# Side-chain replacements in a minibinder against an AraC-type transcriptional regulator

The binder covers a mixed surface of strands, loops and helices, formed mostly by the N-terminal part of the target. Histidines and a glutamate lie there among hydrophobic side chains, and exposed backbone offers further hydrogen-bonding partners. The target is an Actinomycetes protein described as a transcriptional regulator with an amidase domain and an AraC-type DNA-binding helix-turn-helix domain.

Target sequence: MPATLHEHALFAGRPVLGGVHQLNPGIEPHAHDFLEIAVIGSGYGRHVTSQGEHPLRRGQVIVLRPGAWHGFLDCADLTVANCCLSAQALRTELAALYDIPMLRRMLWTDPVASGTHGVAVTTVDPVAAEEAIAEIGLLERDLGADQGRPGRVLGRLVTVLGVLADGRDPERETPESAIHPAVAATIARFEAAPAHPWRLDDLARAVNLDPAYLGRLFGRHVGLTPLGFLARLRAERAATLLAHSTLPAARVGAAVGWDDPTYFARRFRTLVGLTPTEYRRRSRSTAHTEFSASAESTRKSS

Starting binder, 67 residues: MKKFDFEGNEYFQMYFKLPLVNLLRKWRRSGYDEANYRVLEEEAKEAADFLGVDGDEFVRQLREHYR

Modelled complex:
């Protein structure tokens, strides 16, 4: 009976966990309620998500939003260096990352864009990937120190993110101004009360903008409409509830702000790539039983 | 249960080793404070459930392996 990994005591107040790992044969599909960044080094393997399986290549950077379902299969000495970021910290001490355009793009825009199901894969320059892996190794060492080293931990995390941001395709990157205050205020409202029945008209009025302009600002800064971003956030909360509770799917939908069970199921499938029933089943299967046999067997036999 | 392979289990290495070893060290440094033990025990049993092994035995083996 595997459970989805839950951040609360595991992070123990720290904003990040991470380390450098050698996978052989890999890690069967699972989910967690925190954000993960995985930098791919040497070796061989495949990444499995709700979108299928893809070969892993050196220099790939995978960003997984909370609740994204994934695994590493058929690995042969695959180097994976990861940073797991607390969702609570992203709302508090890490919230300033939104003000750095490339970090906002990497952590929010790319993995929440339409069709991603909460997973973004990019490729960085190989030298940047090696540097990031080395910095994650130093982060791991600082995390293991007896006294915690919170300043060094934060500094390492920001350095890792900066190295990865610098290693991205420069043609696609132009420095932007800080996030528009109206977008930041709207995100803060969504984070504080994702189940609230937010309306675009009310959100726009609250920031003294017309709805069309707020929508354009969100598109530029986030890559989604305001209510599309809210839907992603609701889906992430629902994924946590499906994995960690026995609430019926209708109750899960209502708890995140979707009172219509049919609508909830459709939105969740669109955003996560699995129905609520499929998500719960895959999150509760032992990580060690049928997943490696194939996703096909799991889909057919459920 | 059989002896758990702390060094070879990739789930444990990737997600659980660092947090659990830190909690174990914190408990020991506190002079074996009961509140710190409860946190360690709770997290170790959650990891055991994810790993599909017995919670009480996993906690015992964790403490022995990382003494």
């Amino acid at each position: 009976m595997p459970a989805t990994l839950h951040e609360h005591a595991l992070f123990a107040g720290r904003p990040v966990l991470g380390g450098v790992h050698q996978l052989n044969p890999g890690i069967e599909p699972h989910a967690h309620d925190f954000l993960e960044i995985a930098v791919i080094g040497s070796g061989y393997g495949r990444h499995v998500t709700s979108q299928g399986e893809h070969p892993l290549r050196r220099g790939q950077v995978i960003v997984l939003r909370p609740g994204a379902w994934h695994g590493f299969l058929d690995c042969a000495d695959l180097t994976v260096a990861n940073c797991c970021l607390s969702a609570q910290a992203l709302r508090t001490e890490l919230a300033a990352l939104y003000d750095i355009p490339m970090l906002r793009r990497m952590l929010w825009t790319d993995p929440v864009a339409s069709g991603t199901h909460g997973v973004a894969v990019t490729t960085v320059d190989p030298v940047a990937a090696e540097e990031a892996i080395a910095e994650i190794g130093l982060l791991e060492r600082d995390l293991g120190a007896d006294q915690g080293r919170p300043g060094r931990v934060l500094g390492r995390l920001v350095t890792v993110l900066g190295v990865l941001a610098d290693g991205r395709d420069p043609e696609r990157e132009t420095p932007e101004s800080a996030i528009h205050p109206a977008v930041a205020a709207t995100i803060a409202r969504f984070e504080a009360a994702p189940a609230h029945p937010w309306r675009l008209d009310d959100l726009a009025r609250a920031v003294n903008l017309d709805p069309a302009y707020l929508g354009r600002l969100f598109g530029r800064h986030v890559g989604l409409t305001p209510l599309g971003f809210l839907a992603r956030l609701r889906a992430e909360r629902a994924a946590t509830l499906l994995a960690h509770s026995t609430l019926p799917a209708a109750r899960v939908g209502a708890a995140v702000g979707w009172d219509d069970p049919t609508y909830f199921a459709r939105r969740f499938r669109t955003l996560v790539g699995l129905t609520p029933t499929e998500y719960r089943r895959r999150s509760r299967s032992t990580a060690h039983t049928e997943f490696s046999a194939s996703a096909e067997s799991t889909r057919k036999s459920s | 249960m059989k002896k758990f392979d702390f060094e070879g289990n990739e789930y444990f290495q990737m997600y659980f080793k660092l947090p659990l070893v830190n909690l174990l060290r914190k408990w020991r440094r506190s002079g074996y404070d009961e509140a710190n033990y409860r946190v360690l025990e709770e997290e170790a049993k959650e990891a055991a459930d994810f790993l599909g092994v017995d919670g009480d035995e996993f906690v015992r083996q964790l403490r022995e392996h990382y003494r």

All structures and binding outcomes described here are computed, and none comes from a measurement.

Helix 1 of the binder runs across this surface from Glu10 to Arg29, and helix 2 adds contacts through Glu43 and Phe50. Each variant is made from, and compared with, the working design, meaning the best design up to that point.

## Tyr15 to Lys

Replacing Tyr15 with Lys in helix 1 gives a large predicted loss. The tyrosine rests against target Leu5 and His30 and hydrogen bonds to His30 and Glu36. Lysine could in principle pair with the glutamate, but the variant has no reliable placement on the target. A flexible, charged chain is probably a poor substitute for a rigid ring with a hydroxyl.

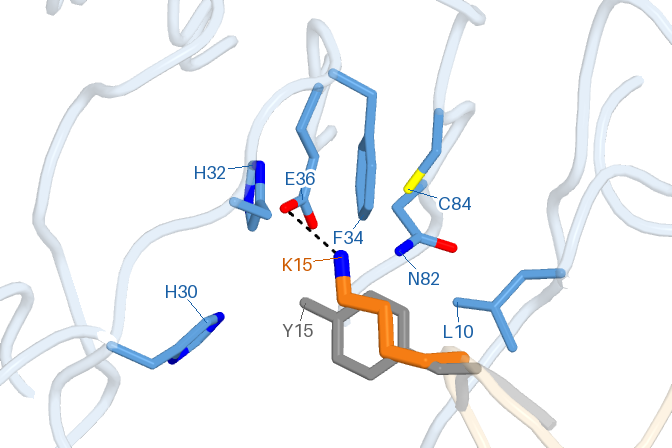
Tyr15 to Lys, with the old side chain in gray, the new one in orange, and target residues including His30, His32 and Glu36 in blue. Dashes in these pictures mark polar contacts in a single prediction; the text goes by what most predictions agree on, which may be fewer bonds.

## Tyr15 to Met

With Tyr15 changed to Met, the design is expected to be a much weaker binder. Its binding position is uncertain, so no new contacts can be assigned. Methionine cannot reproduce the hydroxyl's bonds to target His30 and Glu36, which suggests that hydrophobic bulk alone is insufficient here.

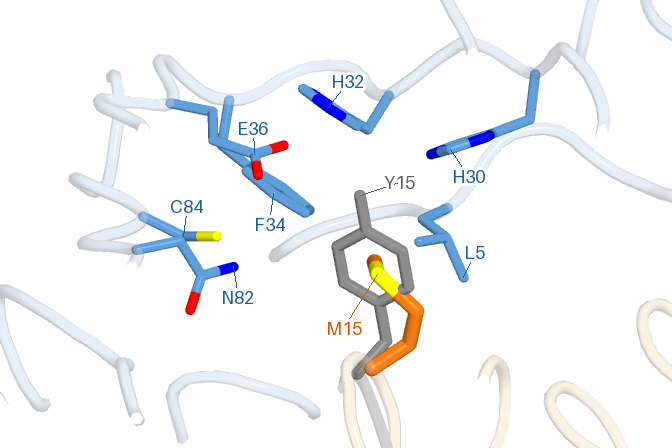
Tyr15 to Met, laid onto the working design's pose, with target Leu5, His30 and Glu36.

## Glu46 to Asp

Glu46 to Asp, in helix 2, leaves predicted binding about the same. The glutamate only grazes target His6 and His8, and the shorter aspartate keeps the charge but makes no persistent contact. There appears to be little to lose at this position, and Glu46 stays.

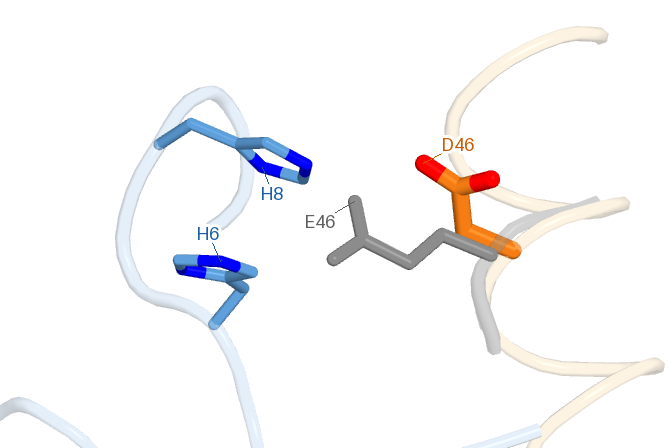
Glu46 to Asp, shown with target His6 and His8.

## Tyr15 to Ser and Phe50 to Trp

The variant combining Tyr15 to Ser with Phe50 to Trp is far inferior by the score. In the working design, Phe50 of helix 2 lies against target Ala3, Leu5 and His30, sharing Leu5 and His30 with binder Tyr15. The variant cannot be placed with confidence. Losing the tyrosine ring is a plausible cause, but the bulkier tryptophan may also contribute.

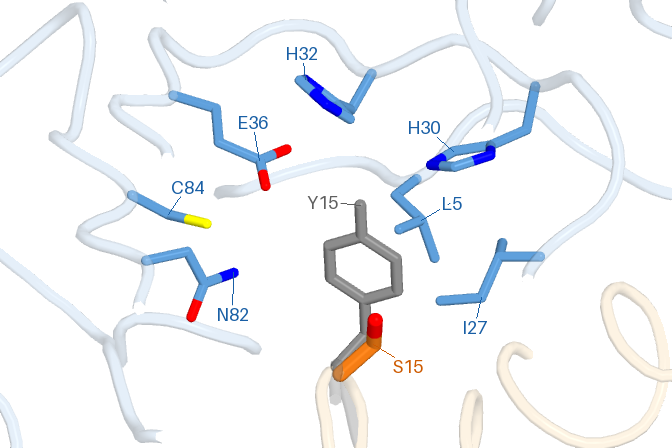
Tyr15 to Ser, superimposed on the working design's pose, with target Leu5, His30 and Glu36.

## Tyr11 to Leu

Changing Tyr11 to Leu in helix 1 brings a predicted gain. The tyrosine touches target Ile27, Glu28, His30 and His288 and hydrogen bonds to the Glu28 backbone, whereas leucine meets only Ile27. These reduced contacts do not explain the gain, although leucine favors helices and is a natural partner for isoleucine. Leu11 enters the working design.

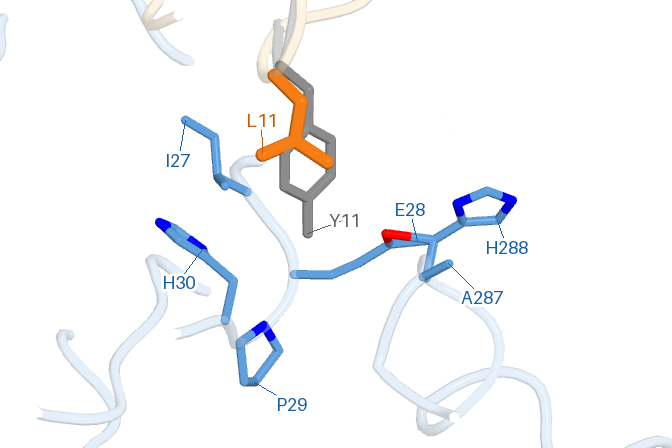
Tyr11 to Leu, shown with target Ile27, Glu28, His30 and His288.

## Met14 to Tyr

The Met14 to Tyr variant is expected to be a stronger binder. Methionine at this helix 1 position contacts target His21, Leu23, Ile27 and Val80. Tyrosine gives up Leu23, keeps the others, reaches Glu36 and Asn82, and hydrogen bonds to Glu36. Its ring probably suits the hydrophobic part of this strand surface while its hydroxyl satisfies the carboxylate.

Elsewhere, binder Tyr15 gains a hydrogen bond to target His32, and binder Glu43 bonds to the backbone of target Leu10. Tyr14 is carried forward with Leu11.

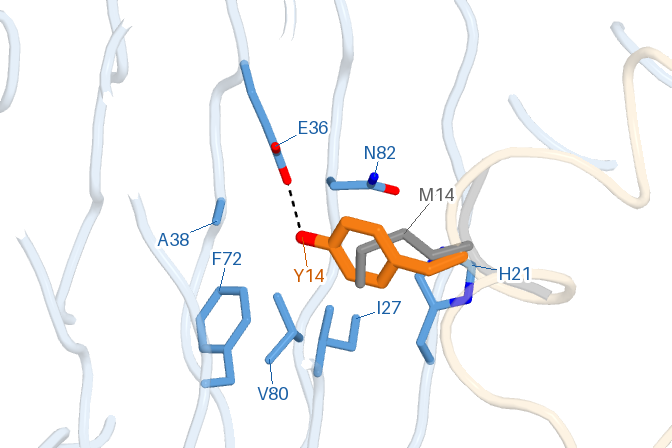
Met14 to Tyr among target His21, Ile27, Glu36, Val80 and Asn82.

## Tyr15 to Ser

A large predicted loss follows when Tyr15 alone becomes Ser. In the working design, the tyrosine now sits among target Leu5, His30, His32, Phe34, Glu36 and Cys84, hydrogen bonding to the histidines and the glutamate. The serine variant has no dependable bound arrangement. Its hydroxyl is presumably too close to the backbone to reach those partners, and the neighboring Tyr14 does not compensate.

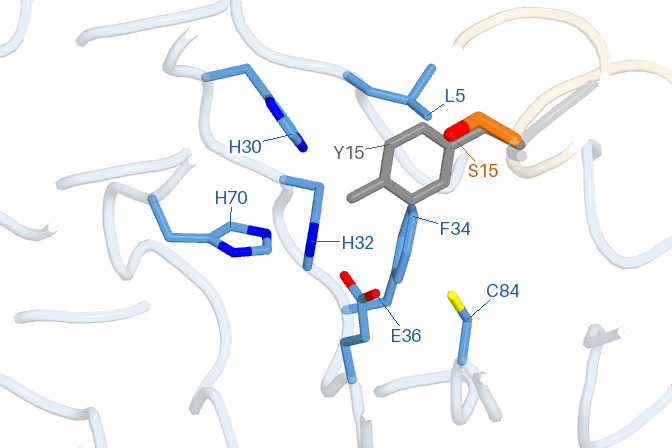
Tyr15 to Ser, laid onto the working design's pose, with target His30, His32, Phe34 and Glu36.

## Pro19 to Met and Glu43 to Leu

Together, Pro19 to Met and Glu43 to Leu make the design far inferior by the score. Pro19 in helix 1 fits against target Leu10 and Leu17, while Glu43 in helix 2 hydrogen bonds to target His8 and the backbone of Ala9 and Leu10. No trustworthy complex emerges for the variant. Methionine may crowd the proline's site, and a leucine side chain cannot form hydrogen bonds, but the effects cannot be separated.

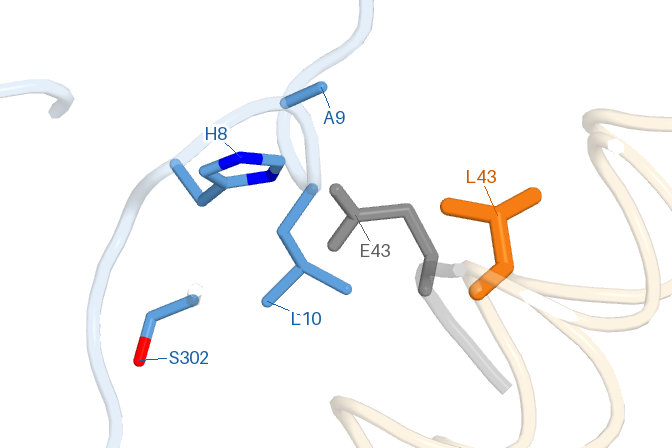
Glu43 to Leu, superimposed on the working design's pose, with target His8, Ala9 and Leu10.

## Tyr14 to Gln

Replacing Tyr14 with Gln is expected to give a much weaker binder. The variant's placement is too uncertain to describe new contacts. Glutamine can donate hydrogen bonds, but it likely lacks both the reach toward target Glu36 and the broad face that tyrosine lays against His21, Ile27 and Val80.

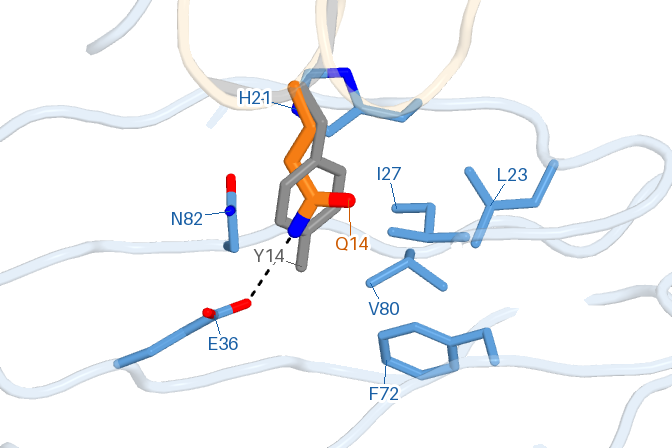
Tyr14 to Gln, shown with target His21, Ile27, Glu36 and Val80.

## Glu43 to Ile

Glu43 to Ile is about level with the working design by the score. The hydrogen bonds to target His8 and the nearby backbone give way to nonpolar contact with Ala9 and Leu10, and the binder shifts on the target. Either the new packing offsets those bonds or they contribute little in competition with water. The replacement is not kept.

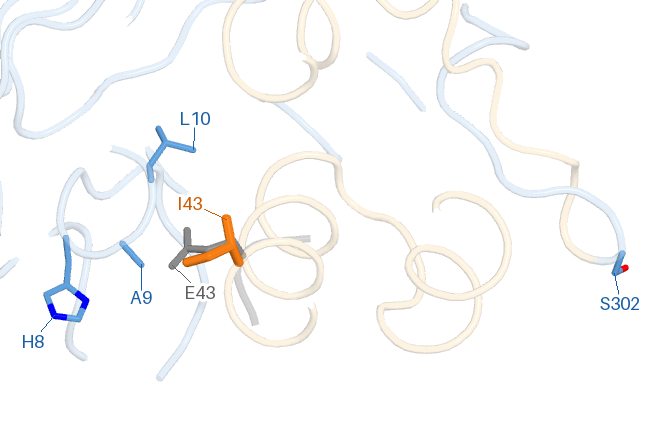
Glu43 to Ile beside target His8, Ala9 and Leu10.

## Asp49 to Glu

Lengthening Asp49 to Glu in helix 2 produces no appreciable predicted change. Neither side chain holds a lasting contact with the target, and the charge is the same, which probably accounts for the result. Asp49 stays.

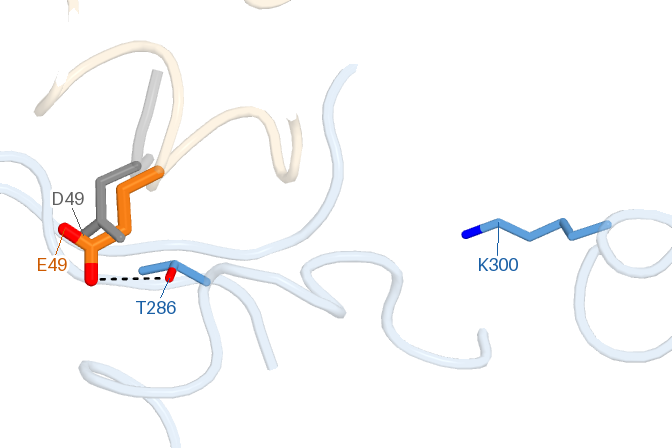
Asp49 to Glu, shown with target Thr286 and Lys300.

## Glu10 to Pro

With Glu10 changed to Pro in helix 1, the design is expected to bind about as well as before. Glutamate lies along target Leu23, Asn24 and Gly26 and hydrogen bonds to the backbone of Asn24 and Gly26. Proline merely brushes Leu23, Gly26 and Ile27, so those bonds appear dispensable. The working design is unchanged.

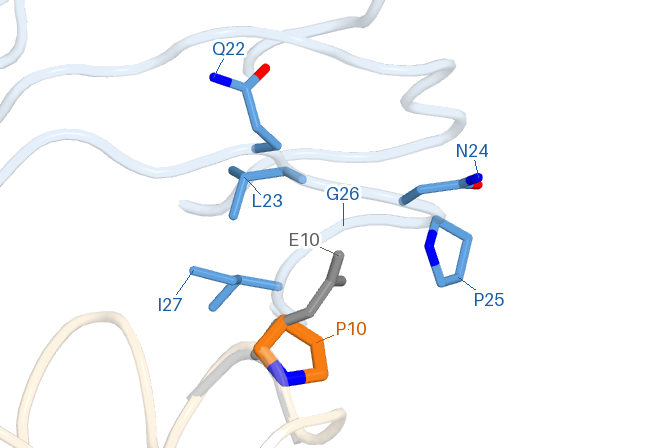
Glu10 to Pro beside the target segment from Gln22 to Ile27.

## Leu18 to Phe

Leu18 to Phe, in helix 1, causes a large predicted loss. Leucine rests against Leu143 on a target helix, whereas phenylalanine meets Gly144 instead. Binder Glu43 also loses its hydrogen bond to target His8. The rigid ring may be too large for the leucine's place, disturbing how the binder sits.

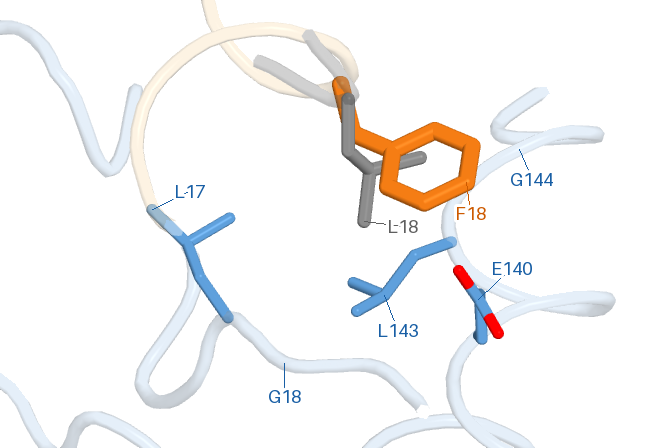
Leu18 to Phe, shown with target Leu17, Glu140, Leu143 and Gly144.

## Asn22 to His

Changing Asn22 to His in helix 1 yields neither a clear predicted gain nor a loss. A hydrogen bond to the backbone of target Leu143 is exchanged for contact with Arg14. In addition, binder Leu18 reaches target Glu140, and binder Arg25 forms a salt bridge with target Asp146. These changes seem to balance, and Asn22 is retained.

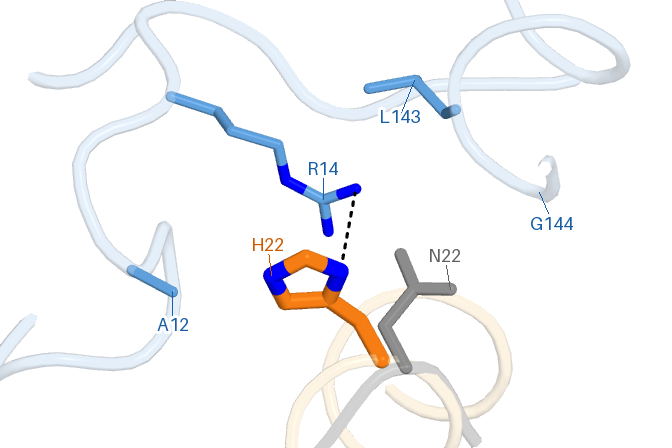
Asn22 to His, shown with target Ala12, Arg14, Leu143 and Gly144.

## Tyr14 to Leu and Phe50 to Val

Pairing Tyr14 to Leu with Phe50 to Val is expected to make a far weaker binder. Leu14 keeps target His21, Ile27 and Asn82 but loses Val80 and Glu36. Phe50 spans target Ala3, Thr4, Leu5 and His30, of which valine reaches only Leu5.

Binder Glu10 picks up target Ile27, but binder Pro19 parts from target Leu17. The hydrogen bonds from binder Tyr15 to target His32 and from binder Glu43 to the target's Ala9 backbone also disappear. Both smaller side chains may underfill their sites, though the share of each is unknown.

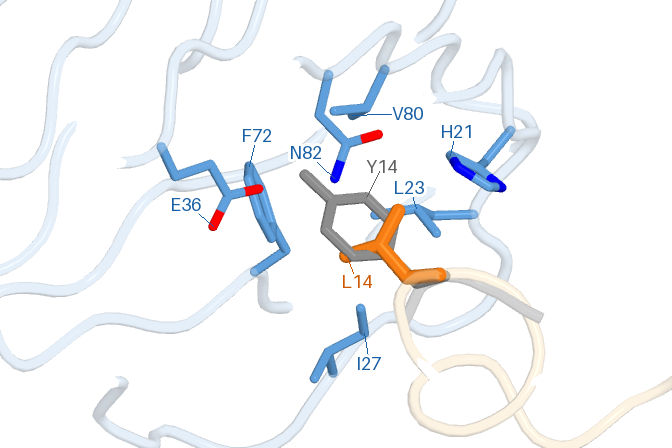
Tyr14 to Leu among target His21, Ile27, Glu36 and Asn82.

## Tyr14 to Met and Phe50 to Tyr

Tyr14 to Met with Phe50 to Tyr is markedly inferior by the score. Methionine resumes its original contacts, without the bond to target Glu36, and Tyr50 touches only target Thr4. Binder Glu10 again gains target Ile27, while binder Tyr15 loses its bond to target His32 and binder Glu43 its bonds to target His8 and Ala9.

Restoring Met14 undoes an earlier predicted gain. The size of the loss hints that a hydroxyl at position 50 is also unfavorable, although that replacement is not tested alone.

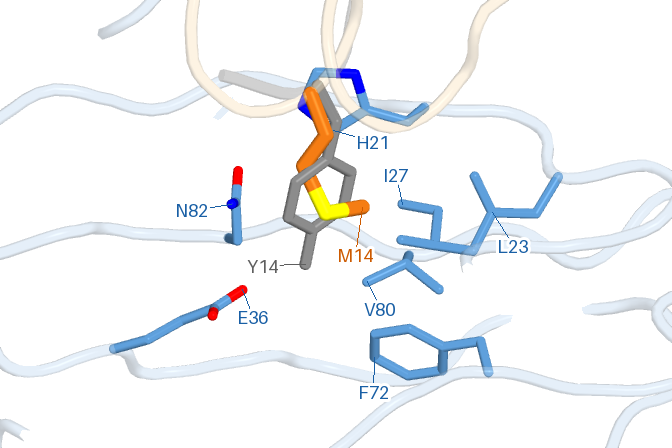
Tyr14 to Met among target His21, Leu23, Ile27, Glu36 and Val80.

## Glu10 to Gln and Glu43 to Ala

Combining Glu10 to Gln with Glu43 to Ala gives a predicted gain. Gln10 keeps the hydrogen bonds to the backbone of target Asn24 and Gly26 and also bonds to that of Gln22, plausibly because an amide can both donate and accept. Ala43 gives up the glutamate's hydrogen bonds but stays against target Ala9, which binder Glu42 now touches too.

Alanine also favors helices, and each replacement removes a negative charge, so the gain cannot be assigned to either one. Both enter the working design.

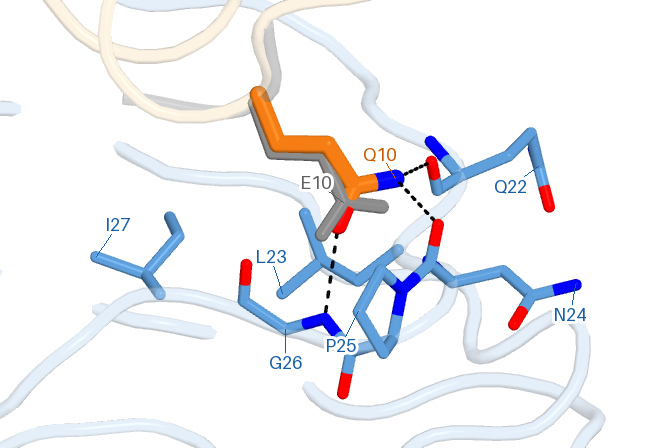
Glu10 to Gln beside target Gln22, Leu23, Asn24 and Gly26.

## The design with Gln10, Leu11, Tyr14 and Ala43

The best design overall carries Glu10 to Gln, Tyr11 to Leu, Met14 to Tyr and Glu43 to Ala. It is far superior to the starting binder by the score, and its interface is predicted with confidence.

Final sequence: MKKFDFEGNQLFQYYFKLPLVNLLRKWRRSGYDEANYRVLEEAAKEAADFLGVDGDEFVRQLREHYR

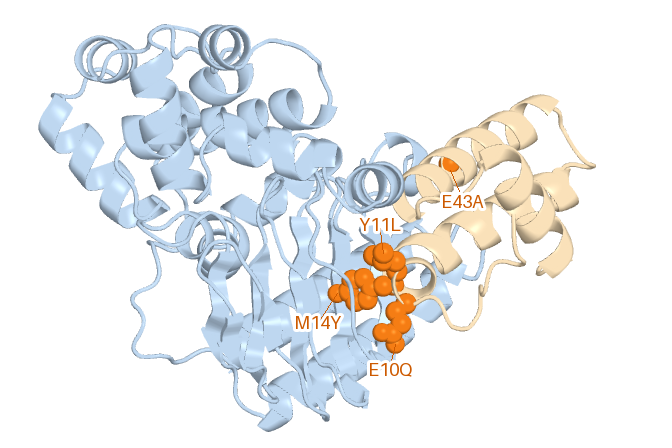
The whole final complex, with the target in pale blue, the binder in pale orange, and the side chains that differ from the start as orange spheres.

## What this target wants from a binder

The predictions favor adjacent tyrosines at binder positions 14 and 15, both hydrogen bonding to target Glu36. Tyr14 covers target His21, Ile27 and Val80, while Tyr15 engages target His30 and His32. Around this pair they favor hydrophobic side chains of suitable size: Leu11 against target Ile27, Leu18 against target Leu143, Pro19 against target Leu10 and Leu17, and Phe50 against the target's N-terminal loop. The case for Pro19 and Phe50 is less direct, because they change only alongside other residues.

The remaining positions tested are more permissive. Gln10 and Ala43 are favored as a pair, and the single replacements at positions 10, 22, 43, 46 and 49 make little predicted difference, even where hydrogen bonds are lost. The predictions argue against Lys, Met or Ser at position 15, against giving up the ring and hydroxyl at position 14, and against enlarging Leu18 to Phe.